Client: The target is a DUF3343 domain-containing protein from Clostridium intestinale.

Target sequence: MKIAYIVVFYSNSECLQLFKILKNKEFDISMIATPCTITAGCSRAIEFTENDLDKVIEEIKSNSIRIRNVYKRVINGKSLRYVLVKI

Starting antibody Fv, with heavy (HC) and light (LC) chains each numbered sequentially: VH: EVQLVESGGGLVQPGGSLRLSCAASGFTLYNYEMHWVRQAPGKGLEWVAYIFLDFDYTSYADSVKGRFTISADTSKNTAYLQMNSLRAEDTAVYYCARTFGLTRRGGRITLPSALAYWGQGTLVTVSS VL: DIQMTQSPSSLSASVGDRVTITCRASQSIGRSLAWYQQKPGKAPKLLIYSASTLESGVPSRFSGSRSGTDFTLTISSLQPEDFATYYCQQGSVNPYTFGQGTKVEIK

The two are predicted to dock like this:
Amino acid sequence: MKIAYIVVFYSNSECLQLFKILKNKEFDISMIATPCTITAGCSRAIEFTENDLDKVIEEIKSNSIRIRNVYKRVINGKSLRYVLVKI
Amino acid sequence: EVQLVESGGGLVQPGGSLRLSCAASGFTLYNYEMHWVRQAPGKGLEWVAYIFLDFDYTSYADSVKGRFTISADTSKNTAYLQMNSLRAEDTAVYYCARTFGLTRRGGRITLPSALAYWGQGTLVTVSS
Amino acid sequence: DIQMTQSPSSLSASVGDRVTITCRASQSIGRSLAWYQQKPGKAPKLLIYSASTLESGVPSRFSGSRSGTDFTLTISSLQPEDFATYYCQQGSVNPYTFGQGTKVEIK
């Protein structure tokens, strides 16, 4: 997958809650380590595909899950960067 | 071999307190959801609470919020349920149970919420 | 909270019968449903998780299915050892909730 999105959280407990909701609703997601370029601490994040962006945002809002941010992971040749997604 | 052994049940008066223990063996408690489920005599199953230390997460049923506290001691590999302000309706067999934990299926990380392992239960009776 | 309505509350059947137990969720839970068997004086035993996945060591006569918010446990050919109470449980949203149970009696 060349384009992916990640949800970053203030705490691992919030990550767990959304992960369970999304897995239980059969979203194609995985748990990853939050990229060091985004946070100084070791934390967990949720990765998903661009096809699911609107649905994932809807689930975050409808379940009142507190998140830090959503980022688009962009791979352009050898460069990798994270672009903030406005929600 | 995964084993869960509950202890600490007994007879207590309304308003009293009791602490249940769930001694775990065959796995590291830190890495799994540890649940308490109760069953009043002749009645169905009622979920009570769980703790997932790896994610710093606890959750409680509304019927016990503010009265019960779930905790764990990783050095003893034991989960606890502190029950305060006990009521007659808290009379039940209390089971300790564990989920599958984080599992890999088809290159993805999943977290099935089903309770795969159960202890034998410990009886709590709240009566005058 | 998500309510799980289980039916029937009890049934009687003969050895060899096909038995069907249903569980309806009050809202969508995806596939986050488990089925348990409990015999008198014993802890519950997991039969099926994720709506249709059979737990290791569980006989293949047990199966689970889903249609929307309706979930079904089927015993294709009832055996004498299947006398028990069966529970469904949703694991989608806290607080997790169980159905009221279905007692299966062998005629």

Consultant: Every structure and binding outcome here is a prediction from a modeled interface, not a measurement.

Client: What happens with LC S to R at position 32 and G to Y at position 91?

Consultant: Both original residues hydrogen-bond to target N24, G91 through a backbone contact. The mutant ranks worse and has no reliable pose. Two bulky replacements may crowd that spot.

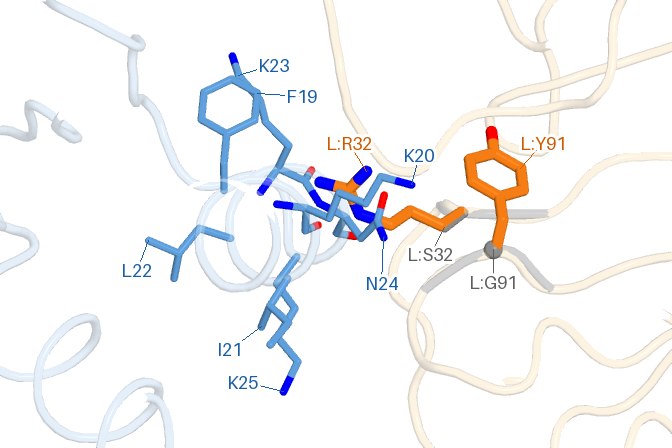
LC S to R at position 32 and G to Y at position 91, overlaid on the earlier pose near target F19 to K25, with old side chains gray, new ones orange and target residues blue. These views use one predicted model apiece and draw its polar contacts as dashes; some don't hold up in repeat predictions, and the text doesn't count them.

Client: And LC S to G at position 32 alone?

Consultant: S32 rests against target N24 as well as bonding to it. Predicted binding is stronger, and this becomes the template, the design that further changes build on. Glycine only grazes N24, so the contacts don't explain the gain.

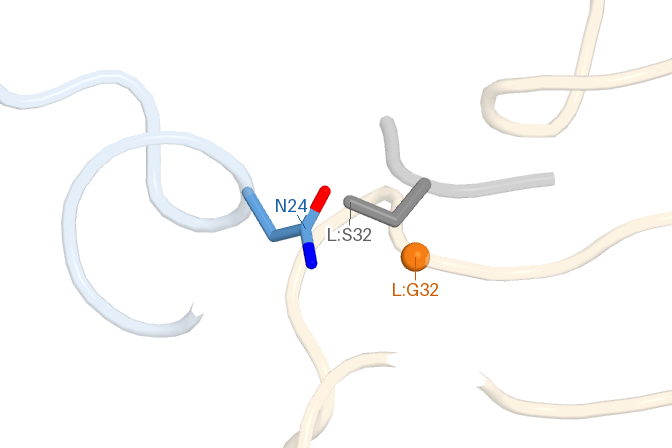
LC S to G at position 32, beside target N24.

Client: What about HC Y to M at position 57 with LC R to G at position 31?

Consultant: Y57 lies against target S13, L16 and Q17, while R31 contacts target E26 and shares a backbone hydrogen bond with N24. The mutant ranks far lower. Methionine keeps the same partners, but G31 loses steady contact and LC S92 loses its bond to N24. That suggests damage on the LC side, though neither change is isolated.

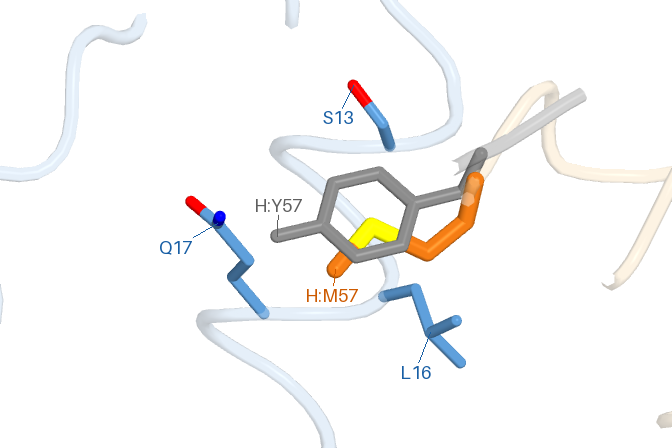
HC Y to M at position 57, with target S13, L16 and Q17.

Client: How does LC I to S at position 29 fare?

Consultant: I29, in the first LC binding loop, only brushes target N24. The change is predicted to be harmful. Serine makes the same faint contact, so the cause may lie in how the loop is supported.

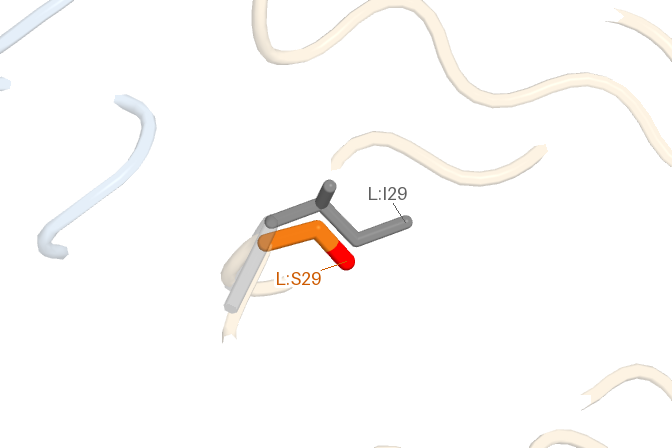
LC I to S at position 29, with the old binder overlaid on the new pose.

Client: And LC R to N at position 31?

Consultant: R31 has its backbone bond to target N24 and leans on E26. Predicted binding is weaker, although asparagine keeps that bond and hydrogen-bonds to E26. In this pose, a positive side chain may suit the acidic neighbor better.

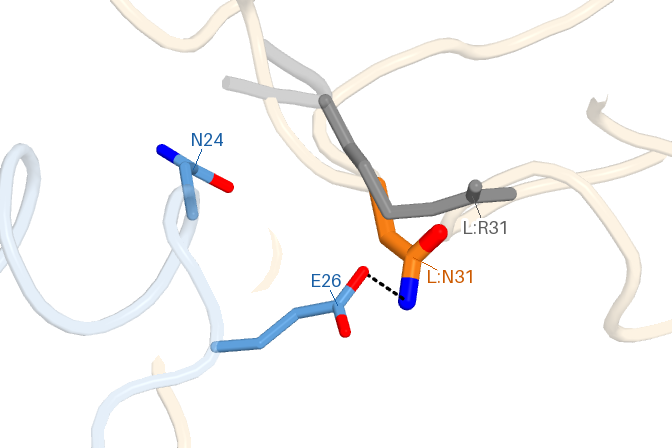
LC R to N at position 31, with target N24 and E26.

Client: Suppose HC F to S at position 52 and L to E at position 111 join LC S to R at position 92 and Y to P at position 96?

Consultant: F52 touches target L16, and L111 touches F19 and K20. S92 and Y96 hydrogen-bond to target N24 and K20, respectively. This mutant ranks far worse and cannot be placed with confidence. Putting polar groups against hydrophobic target residues is a plausible cost, but any of the four could contribute.

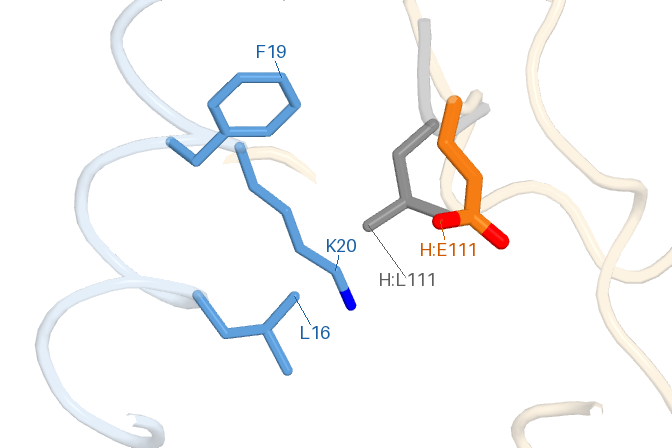
HC L to E at position 111, overlaid on the earlier pose near target L16, F19 and K20.

Client: What does LC I to V at position 29 do?

Consultant: I29 has just its glancing contact with target N24. The mutant ranks lower, with that contact unchanged. Valine and serine are both smaller than isoleucine, so this template may need its bulk within the loop.

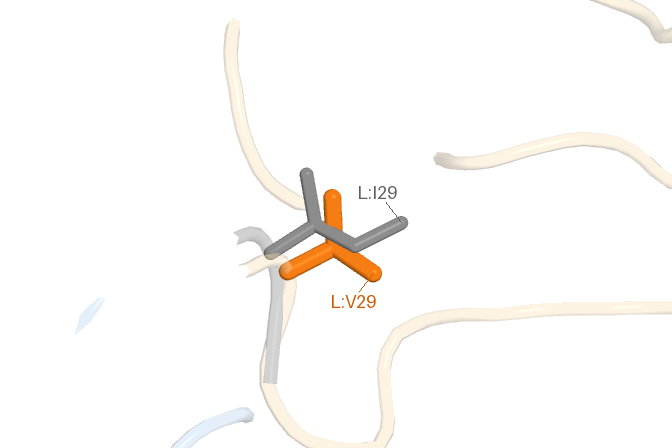
LC I to V at position 29.

Client: What about HC F to H at position 100, plus LC I to V at position 29, R to N at position 31 and G to S at position 32?

Consultant: F100 has no steady target partner, I29 and G32 skim target N24, and R31 engages N24 and E26. The mutant ranks higher and becomes the template.

None of the new residues holds a steady target contact, but the pose shifts. HC F55 gains a backbone bond with target S13, HC R108 bonds to target S30, and HC R104 nears the like-charged target R44. Lost are the HC E33 salt bridge to target K20, HC F52 packing against target L16, and the HC I109 backbone bond to target K23. Two of these changes rank lower alone, so their effect seems to depend on context, and no single change can take the credit.

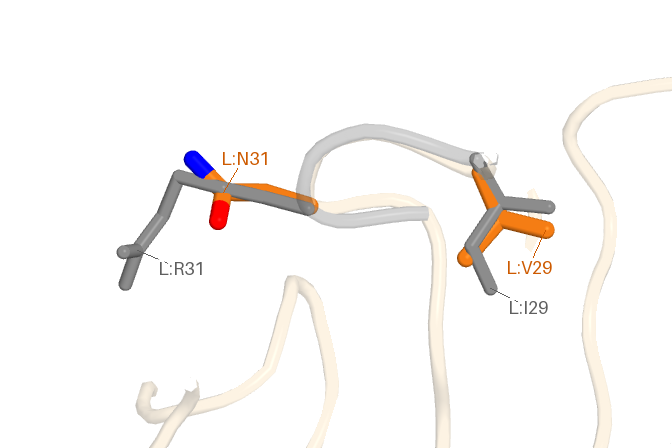
LC R to N at position 31 and I to V at position 29, with the old binder overlaid on the new pose.

Client: And LC G to Q at position 91?

Consultant: G91 now lightly touches target K20. The change is predicted to destabilize the complex. Glutamine finds no steady partner, while LC R66 gains a salt bridge to target E26. These contacts leave the drop unexplained.

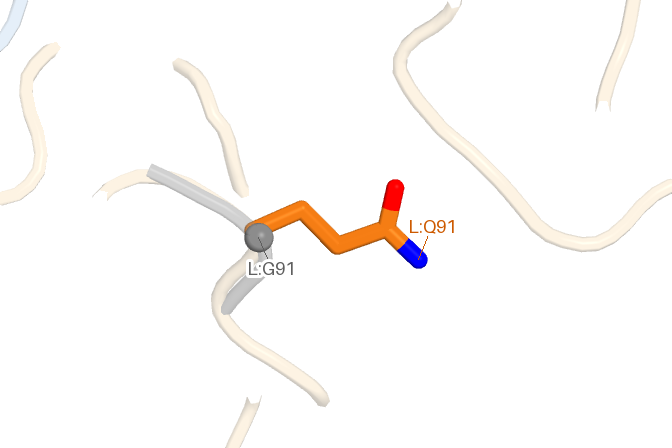
LC G to Q at position 91, with the old binder overlaid on the new pose.

Client: How about HC R to K at position 108?

Consultant: R108, in the third HC loop, packs against and hydrogen-bonds to target S30, and forms a salt bridge with E47. The change is predicted to be harmless, ranking about the same, and the template stays. Lysine keeps the packing and salt bridge without the S30 bond, and LC Q27 gains a bond to target N24. Positive charge may be what counts here.

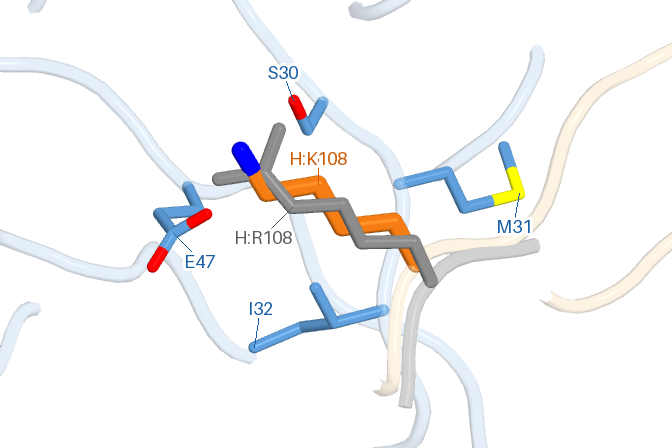
HC R to K at position 108, with target S30, M31, I32 and E47.

Client: What of HC F to L at position 55, D to S at position 56 and I to L at position 109, with LC S to G at position 92?

Consultant: F55 nestles among target N12, L16, M31 and R44, with a backbone bond to S13. I109 pairs its backbone with target M31 and packs against M31, I32 and R44. D56 grazes target S13, and S92 grazes K20 and K23. Predicted binding is far weaker, with no trustworthy pose. Leucine is still hydrophobic, so shape may matter at HC 55 or 109, though the effects can't be separated.

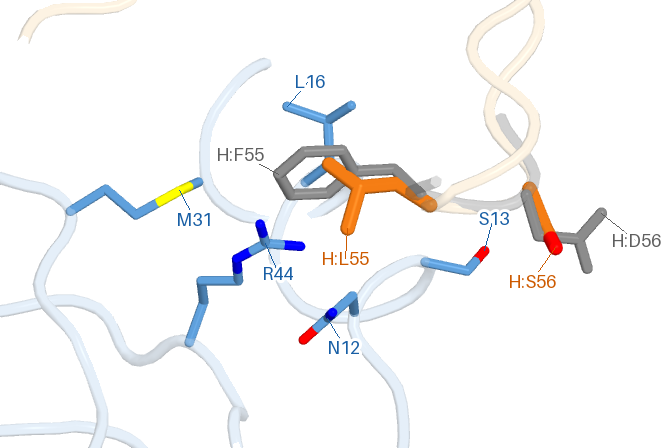
HC F to L at position 55 and D to S at position 56, overlaid on the earlier pose near target N12, S13, L16, M31 and R44.

Client: And HC L to P at position 102?

Consultant: L102 makes marginal contact with target R44. The mutant ranks worse. Proline has no steady contact, though LC R66 gains a salt bridge to target E26 and LC S92 a bond to target N24. Proline's restricted backbone may distort the third HC loop.

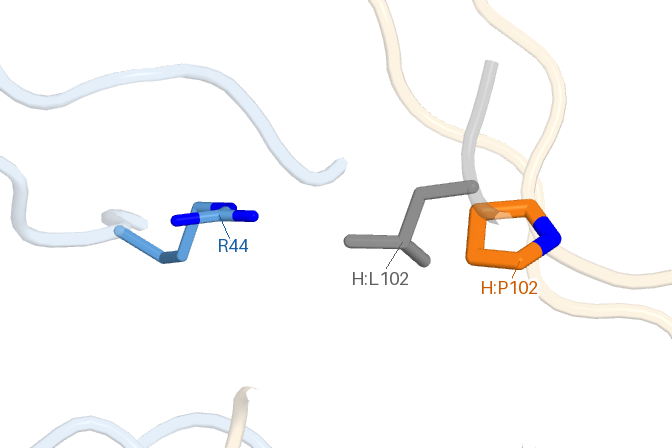
HC L to P at position 102, near target R44.

Client: What if LC G to Q at position 91 comes with LC P to S at position 95?

Consultant: G91 brushes target K20, and P95 has no lasting contact. The pair is predicted to be helpful and enters the template. Q91 makes a backbone hydrogen bond to target N24, while S95 has no steady partner. HC E33 regains target K20, and HC F52 regains target L16.

In exchange, HC R108 loses its bond to target S30 and nears the positive target R73, while HC I109 and LC V93 stop packing against target I32 and N24, respectively. Since glutamine alone ranks lower on the same template, replacing proline seems to let the third LC loop accommodate it.

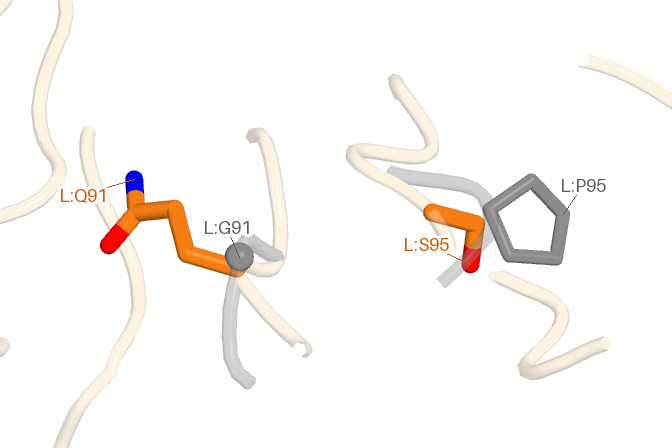
LC G to Q at position 91 and P to S at position 95, with the old binder overlaid on the new pose.

Client: How about HC Y to V at position 57, G to N at position 107 and S to D at position 113, with LC V to I at position 93?

Consultant: Y57 and V93 both sit against target L16 and Q17, with V93 also reaching K20. G107 skims target M31 and I32, and S113 skims K20. The mutant ranks lower. V57 now touches target S13 and L16, I93 touches target K20 and I21, N107 bonds to the target A33 backbone, and D113 has no steady partner. LC Q91 loses its bond to target N24. That loss and the missing Q17 packing may outweigh the new bonds.

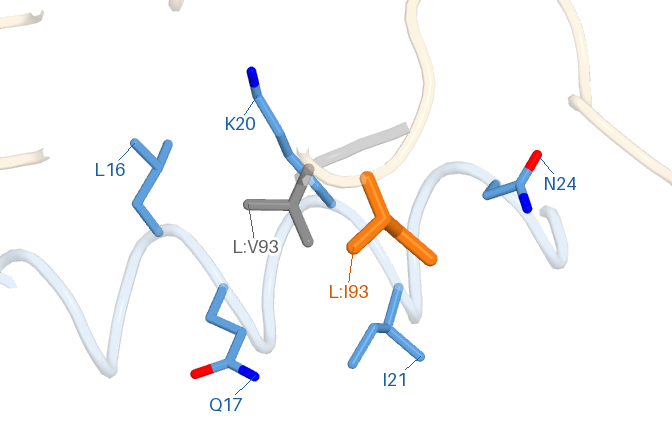
LC V to I at position 93, with target L16, Q17, K20, I21 and N24.

Client: And, all in HC, F to Y at position 52, D to S at position 54, F to W at position 55 and R to Q at position 108?

Consultant: F52 meets target L16, and F55 covers N12, L16, M31 and R44. D54 and R108 form salt bridges with target R44 and E47, respectively. The set is predicted to be very harmful, and no dependable pose emerges. Removing both charges while enlarging two rings probably spoils the fit.

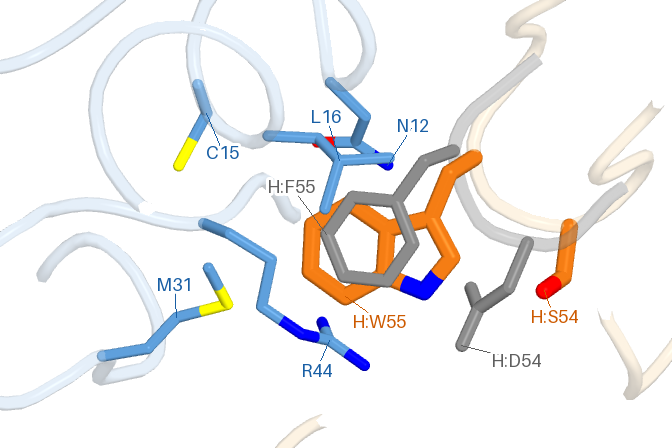
HC F to W at position 55 and D to S at position 54, with target N12, C15, L16, M31 and R44.

Client: What does LC Q to K at position 91 do?

Consultant: Q91 has the backbone bond to target N24. This mutant ranks far worse. Lysine keeps the bond but puts a positive charge near target K20, and HC F52 loses its packing against target L16. Charge repulsion is the likely cause.

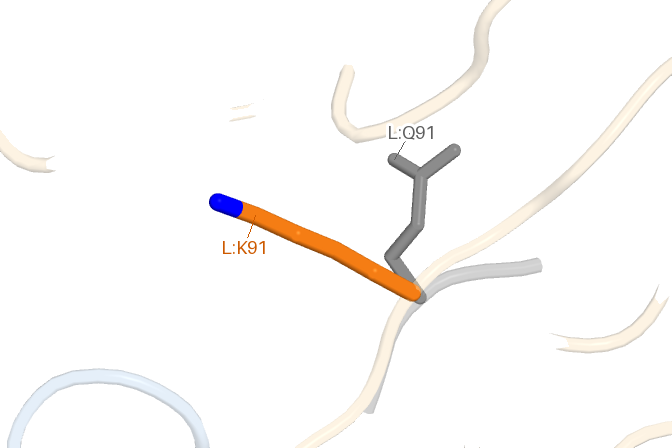
LC Q to K at position 91.

Client: And LC Y to N at position 96?

Consultant: Y96 hydrogen-bonds to target K20. The change is predicted to stabilize the complex and is kept. Asparagine has no steady target contact, but HC R104 no longer sits close to target R44. Relief of that repulsion may help, though the link is indirect.

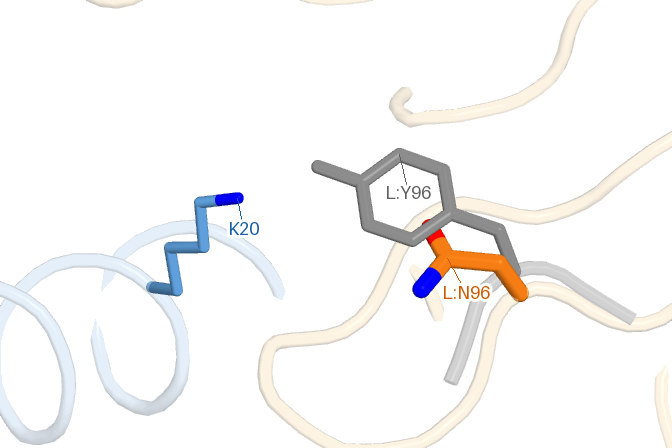
LC Y to N at position 96, near target K20.

Client: Which design is best overall?

Consultant: That one, which ranks far better than the start and has a confidently predicted interface. It carries HC H100 and LC V29, N31, Q91, S95 and N96, with LC position 32 back to serine.

Its sequence is: VH: EVQLVESGGGLVQPGGSLRLSCAASGFTLYNYEMHWVRQAPGKGLEWVAYIFLDFDYTSYADSVKGRFTISADTSKNTAYLQMNSLRAEDTAVYYCARTHGLTRRGGRITLPSALAYWGQGTLVTVSS VL: DIQMTQSPSSLSASVGDRVTITCRASQSVGNSLAWYQQKPGKAPKLLIYSASTLESGVPSRFSGSRSGTDFTLTISSLQPEDFATYYCQQQSVNSNTFGQGTKVEIK

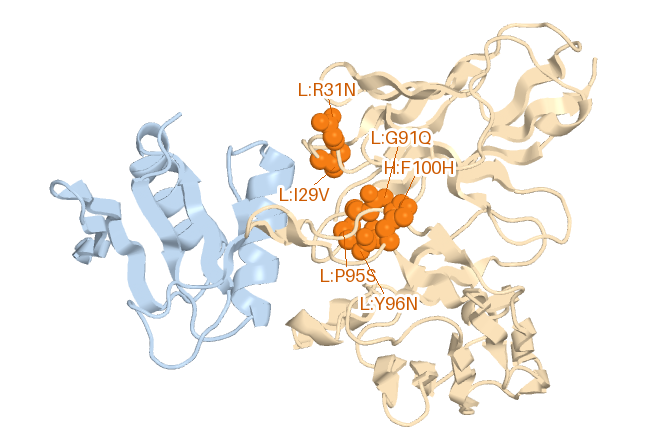
The final complex, with the target pale blue, the binder pale orange and side chains that differ from the start as orange spheres.

Client: So what does this target want from a binder?

Consultant: The predictions favor aromatic HC F52, F55 and Y57 around target L16, with aliphatic HC I109 against target M31, HC L111 against target F19, and LC V93 against target Q17 and K20. Complementary charges surround this packing: acidic HC E33 and D54 meet target K20 and R44, LC R66 meets target E26, and arginine or lysine at HC 108 meets target E47. Most of these preferences rest on modeled contacts or grouped changes.

Target N24 takes hydrogen bonds from LC S28, G30, S32 and Q91, mostly involving backbone, so loop shape probably matters. The predictions favor LC Q91 together with S95, and asparagine at LC 96. They disfavor a positive charge at LC 91 beside target K20, proline at HC 102, bulky residues at LC 32 and 91 together, and replacing several HC packing residues at once.